Q: What surface does this 83-residue minibinder cover on its target, an LTXXQ motif family protein from the Bacteroidota/Chlorobiota group?

Target: MTTTIAIRTLVLAGIIAFGAAEMSAQQPVESRVRRVPVSQQHLQPTSVAPIAASAKSELKLTAQQSTKIAAMSNQVAALQAERTKLWSEYKAITARPDYSDDIAFAEAAPRMKRIVEINEQLAPIVARHKTEIATVLNPTQLSRVNTLAASAN

Starting binder: SELLKELKELIKESPNYKVAAIYPVYQIQKALEKEGKKVDIKDIKNLDDLFEAIDKLLEAIKDDPEFQEEVIKAMKESVKEAQ

Computed backbone of the complex, before any changes:
Amino acid sequence: MTTTIAIRTLVLAGIIAFGAAEMSAQQPVESRVRRVPVSQQHLQPTSVAPIAASAKSELKLTAQQSTKIAAMSNQVAALQAERTKLWSEYKAITARPDYSDDIAFAEAAPRMKRIVEINEQLAPIVARHKTEIATVLNPTQLSRVNTLAASAN
Amino acid sequence: SELLKELKELIKESPNYKVAAIYPVYQIQKALEKEGKKVDIKDIKNLDDLFEAIDKLLEAIKDDPEFQEEVIKAMKESVKEAQ
Repeated sequence: MTTTIAIRTLVLAGIIAFGAAEMSAQQPVESRVRRVPVSQQHLQPTSVAPIAASAKSELKLTAQQSTKIAAMSNQVAALQAERTKLWSEYKAITARPDYSDDIAFAEAAPRMKRIVEINEQLAPIVARHKTEIATVLNPTQLSRVNTLAASAN
Repeated sequence: SELLKELKELIKESPNYKVAAIYPVYQIQKALEKEGKKVDIKDIKNLDDLFEAIDKLLEAIKDDPEFQEEVIKAMKESVKEAQ
């Protein structure tokens, strides 16, 4: 077991994605805006189903579409909200005037670990949602949801 | 290695990356496990634990020194960007 070819790709992509939060050089044009999704790599993967559910009236979802989108939203909404709250708490901890290595490892580190765990749980669900949402929403609705998701950053 | 010593010094000097480094450390562990390489990383409660975790990850890929170097270089870039 000497080869790590598949491991190399996964590992380097993960390190690079995390470190590229403020990178602009190889980004799409829209990612140069200060609300760039890449700057929030710690909040990926993310399903847009909750945004679609919240925009039901604007998207003019049918009853069948609404039911399917709500079910998808329920699969991710609690975890995505917990991750957002943990990130907010993490930032607040690192901004404390008394921030130290002891506080970092006692308080910030458990939150970072939980964010990683949430991301691992979300990964297969979000991957499935990307396929499912495209079969539920028409192209106009889907385009609008993706625009709303980009704006919410 | 000299690159590893440089990485550890950069982490030591970075107030923000000490904990931010926990994210890529656990991600690497998860990636290695998917490929059948189990790395037992304890809860990281201090800087020594973080460095031990990094050492364990690199030991798990010791048969690929080029990959070890790539990982170290990628982490060095990440810690500089977190500055």

A: It covers a largely hydrophobic helical face, including target Phe105, Met112 and Val116, bordered by charged Asp101, Lys113 and Glu120. It also meets the target's greasy stretch from Ile7 to Phe18. All structures and binding effects here are predictions, not experimental findings.

Q: How do Y23F and I28E rate together?

A: Beneficial, by prediction, so this becomes the working design. Without its hydroxyl, binder residue 23 in helix 2 loses a hydrogen bond to target Asn119, but keeps Met112 and Val116 and trades Phe18 for Gln41, His42 and Ile115. Binder Glu28 gives up isoleucine's contacts with target Val11 and Ile15 as the pose shifts. Neither mutation can be credited alone.

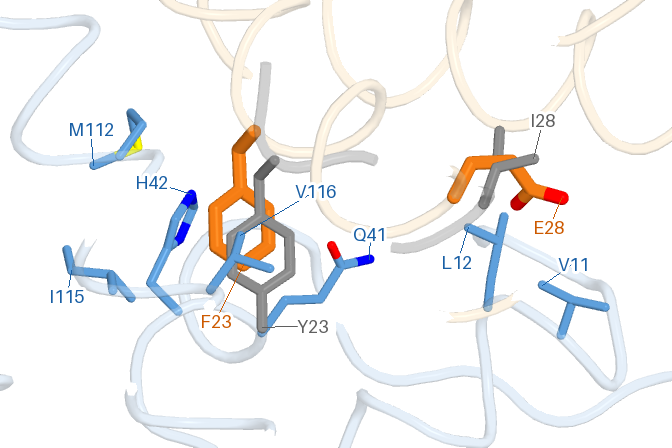
Y23F and I28E, old side chains gray and new orange, with target residues including Val11, His42 and Met112 in blue. Only one of the repeated predictions is pictured each time, with dashes for its possible hydrogen bonds; the text follows the consensus of the predictions, so the two can differ.

Q: Is A31G with K34P a favourable change?

A: No, it is predicted to be strongly unfavourable. Binder Lys34 loses its salt bridge to target Glu120, residue 31 loses a faint contact, and the binder sits differently. Glycine and proline probably both destabilize helix 2.

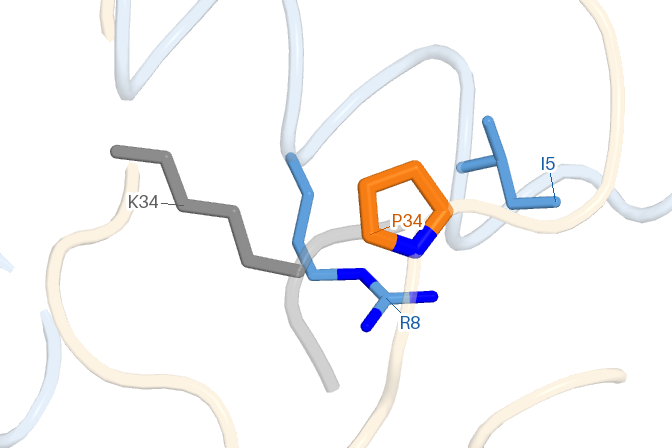
K34P with target Ile5 and Arg8, the old binder overlaid on the new pose.

Q: Is the L32P, K45H design predicted to bind more strongly?

A: No, far more weakly, with no reliable placement on the target. Binder Leu32 has no stable contact to lose, and loop residue Lys45 only grazes target Phe105. Proline may break helix 2, though the histidine could also contribute.

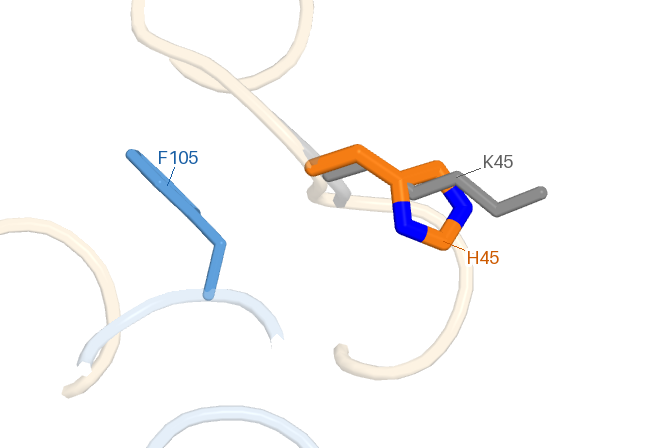
K45H beside target Phe105, the variant overlaid on the earlier pose.

Q: How does A74E rate?

A: Most likely beneficial, the prediction says, and it joins the working design. In binder helix 4, Ala74 makes no lasting contact, whereas the longer glutamate reaches target Leu12 in a shifted pose. No salt bridge appears to explain the gain.

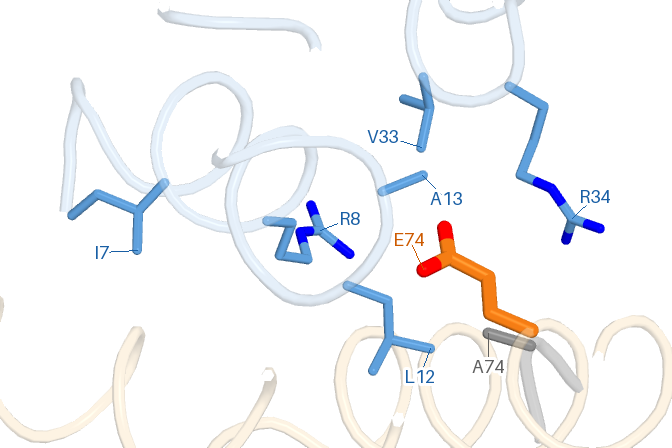
A74E with target Arg8, Leu12 and Arg34.

Q: Are K18Y and Q27I favourable?

A: No, predicted binding falls sharply. Binder Tyr18 still lies against target Asp101 and Phe105, but a hydrogen bond replaces lysine's salt bridge to Asp101. Further along helix 2, Ile27 settles on target Val116, while binder Ile22 loses target Met112. The lost charge pair is a plausible cause, though it is not isolated.

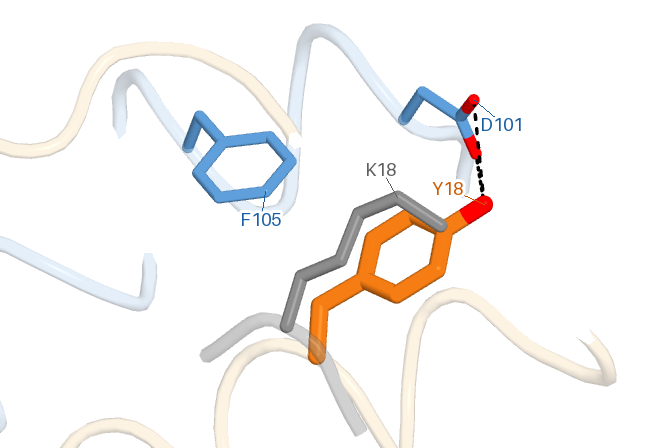
K18Y with target Asp101 and Phe105.

Q: Should K45V bind more strongly?

A: No, it is predicted to bind much more weakly. Either side chain in this binder loop only brushes target Phe105, so local contacts explain little. The pose shifts, and binder Pro15 loses target Tyr99, Ser100 and Asp101, suggesting an indirect effect.

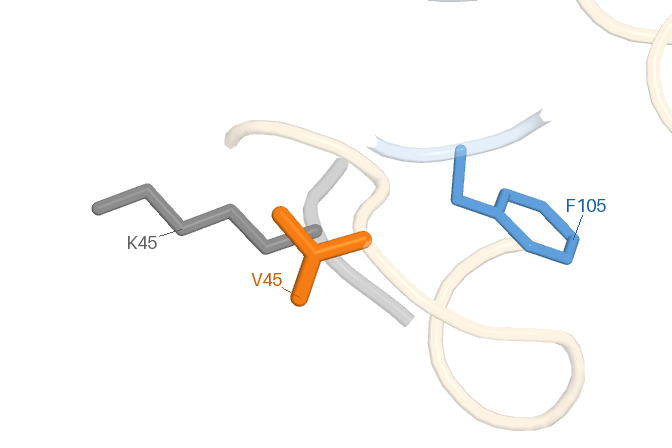
K45V beside target Phe105.

Q: How would you rate I22S with F23N?

A: Very harmful, as modelled. Binder Ile22 rests on target Phe105, Ala109 and Met112, and serine holds none of them. Binder Asn23 keeps target Met112 but loses Gln41, His42 and Val116. Smaller polar groups probably cover this hydrophobic patch poorly.

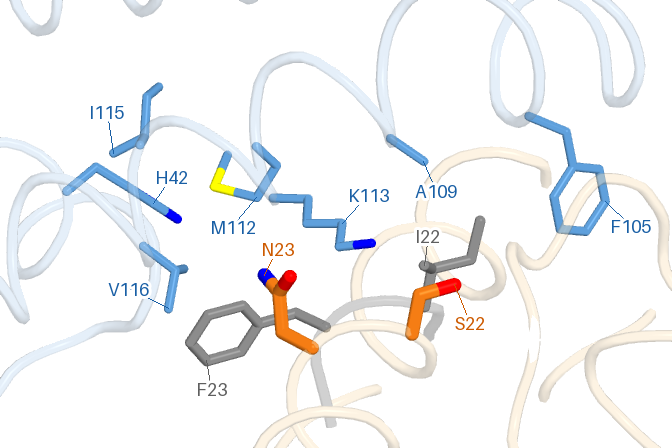
I22S and F23N with target Phe105, Ala109, Met112 and Val116.

Q: Is P24Y with S78M favourable?

A: Yes, the prediction is favourable, and both enter the working design. Binder position 24 has no stable contact either way, and Met78 only skims target Val38 and Gln41, where serine sat against Val38. In the shifted pose, binder Glu81 pairs with target Arg35, and binder Val19 replaces Ile22 against target Met112. Removing proline may also steady helix 2, but the two effects cannot be separated.

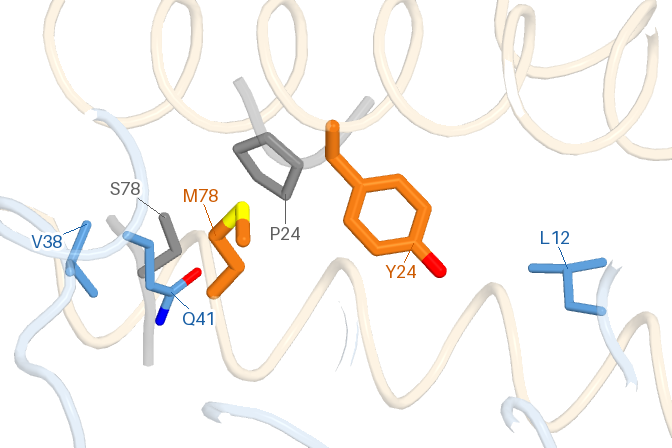
P24Y and S78M with target Leu12, Val38 and Gln41.

Q: Is V19K with N46T expected to bind more strongly?

A: No, much weaker binding is expected. Binder Lys19 keeps target Tyr90 and reaches Thr94, but abandons valine's contacts with Ala104, Ala108 and Met112. Binder Asn16 also loses its hydrogen bond to target Tyr99. Binder loop position 46 grazes target Phe105 either way, so a charge in a nonpolar site is the likelier cause.

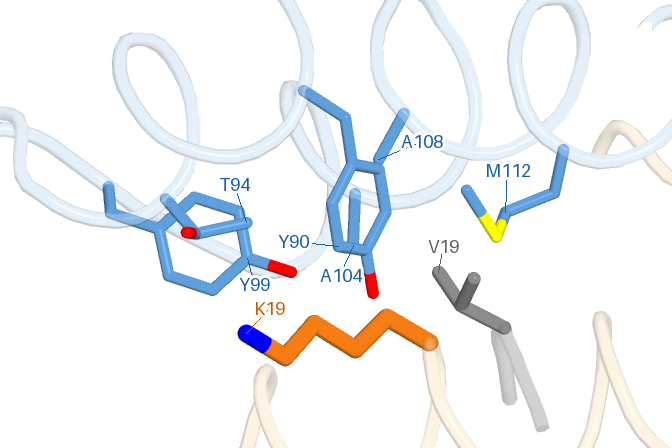
V19K among target Tyr90, Thr94, Ala104, Ala108 and Met112.

Q: How do E35K and M78F rate?

A: Neutral in the prediction, so neither is kept. Binder position 35 stays without a stable contact. Binder Phe78 lies against target Val38, while Glu81 loses its bridge to target Arg35, perhaps an even trade.

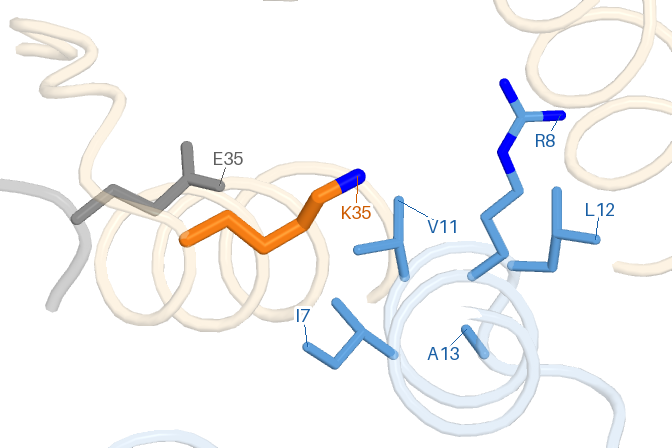
E35K with target Ile7, Arg8 and Val11.

Q: Is E74K favourable?

A: It is predicted to be neither favourable nor harmful, and Glu74 stays. In the current working design this binder glutamate has no lasting contact, and lysine only brushes target Arg34. The sign of the charge seems unimportant here.

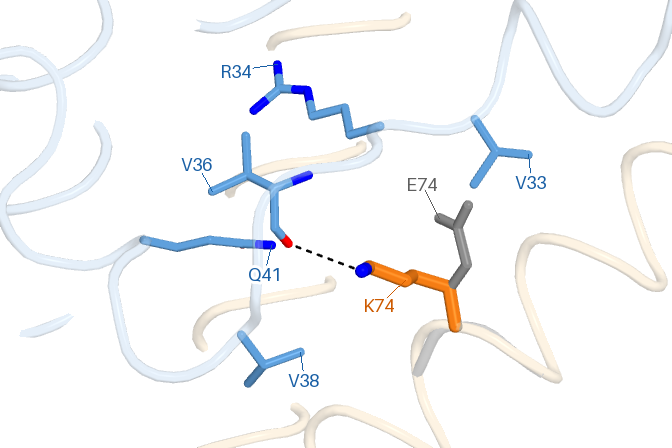
E74K with target Val33, Arg34 and Val38, the old binder overlaid on the new pose.

Q: Is A31H predicted to strengthen binding?

A: No, it appears comparable and is not kept. Binder Ala31 has no stable partner, and histidine barely reaches target Arg34. Binder Glu81 again loses its salt bridge at little apparent cost.

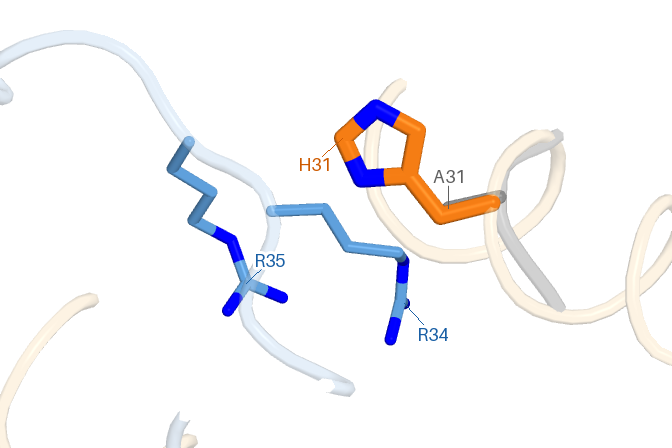
A31H with target Arg34 and Arg35, the old binder overlaid on the new pose.

Q: How does V19Y with A31S rate?

A: Very harmful, by prediction. Binder Tyr19 hydrogen-bonds to target His42 and touches Trp87, Tyr90 and Met112, but leaves Ala104 and Ala108. Binder Pro15 loses target Asp101, and position 31 remains unengaged. The ring may be too large for valine's seat, despite its new contacts.

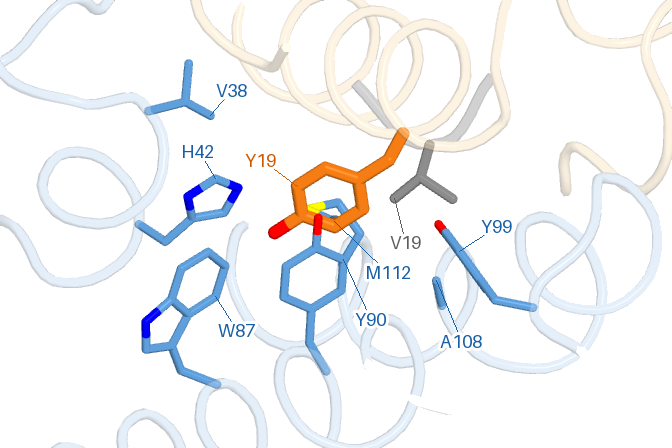
V19Y among target His42, Trp87, Tyr90 and Met112.

Q: Is F67L favourable?

A: Its computed effect is neutral, so Phe67 stays. This binder helix 4 residue only grazes target Ile5, so leucine probably has little to lose. The bridge from binder Glu81 to target Arg35 also disappears.

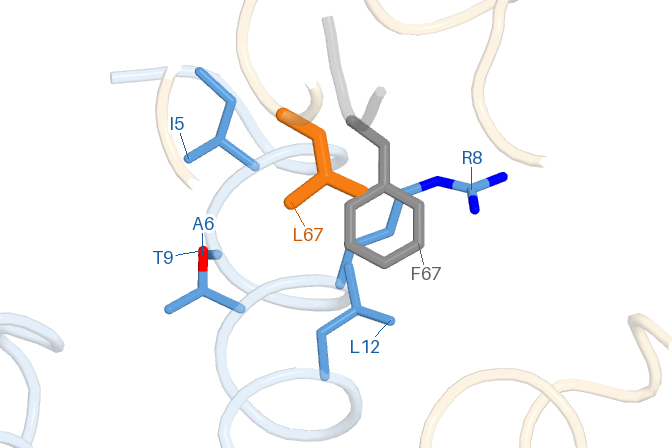
F67L with target Ile5, Arg8 and Leu12.

Q: Should F67L combined with E28Q bind more strongly?

A: No, predicted binding is comparable, and the working design stands. The pose shifts, but neither new side chain holds the target. Binder position 28 apparently does not need its charge.

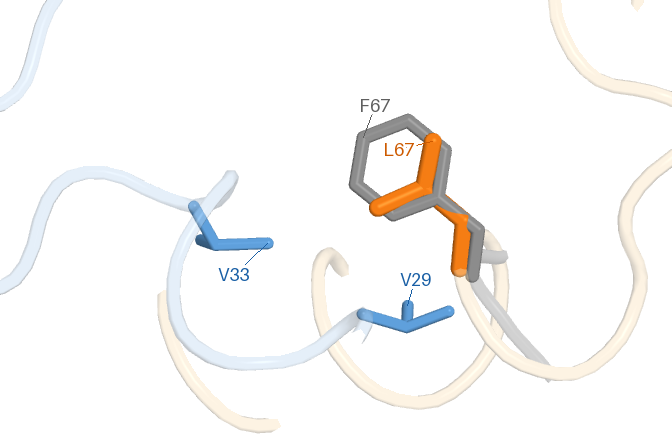
F67L with target Val29 and Val33, the old binder overlaid on the new pose.

Q: How do L32Y and K34N rate?

A: Harmful, as modelled. Binder position 32 remains unengaged, while the short, neutral Asn34 cannot keep lysine's salt bridge to target Glu120, a likely cost. Binder Gln27 gains target Val116, but binder Val19, Phe23 and Glu81 lose target Ala108, His42 and Arg35, respectively.

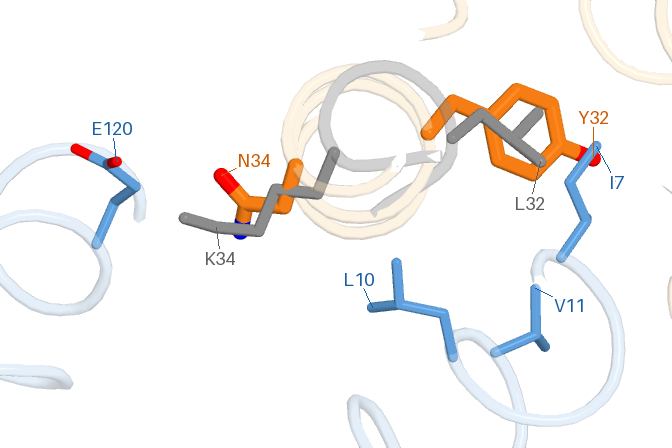
L32Y and K34N with target Ile7, Leu10 and Glu120, the old binder overlaid on the new pose.

Q: Which design is best overall?

A: The one carrying Y23F, P24Y, I28E, A74E and S78M. It is predicted to bind far better than the start, with a confidently modelled interface.

Final binder: SELLKELKELIKESPNYKVAAIFYVYQEQKALEKEGKKVDIKDIKNLDDLFEAIDKLLEAIKDDPEFQEEVIKEMKEMVKEAQ

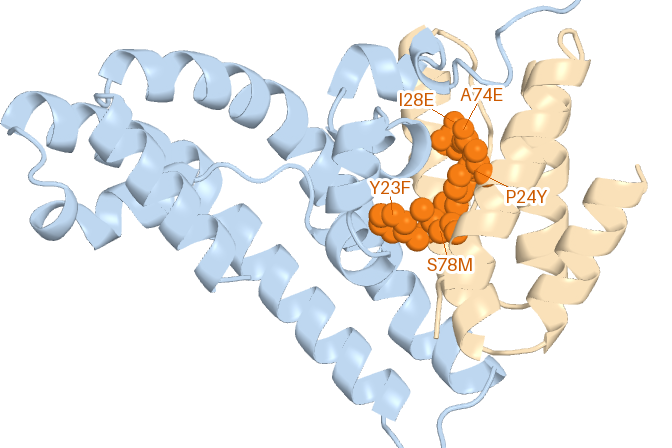
The final complex, target pale blue and binder pale orange, with side chains that differ from the start as orange spheres.

Q: What does this target want from a binder?

A: The predictions favour a hydrophobic face on binder helix 2: compact Val19 against target Tyr90, Ala104, Ala108 and Met112; aliphatic Ile22 against target Phe105 and Ala109; and aromatic Phe23 against target His42, Met112 and Val116. Binder Tyr26 extends that face, while Pro15 and Asn16 hold the target loop at Tyr99.

Around it they favour complementary charges, with binder Lys18, Lys34 and Asp43 facing target Asp101, Glu120 and Lys113, respectively. Binder Lys45 seems worth keeping despite its slight contact, whereas Glu81's salt bridge appears dispensable.

They disfavour designs with charge or bulk at binder position 19, small polar residues at 22 and 23, replacements for those lysines, or new prolines in helix 2, although most of that evidence comes from paired mutations.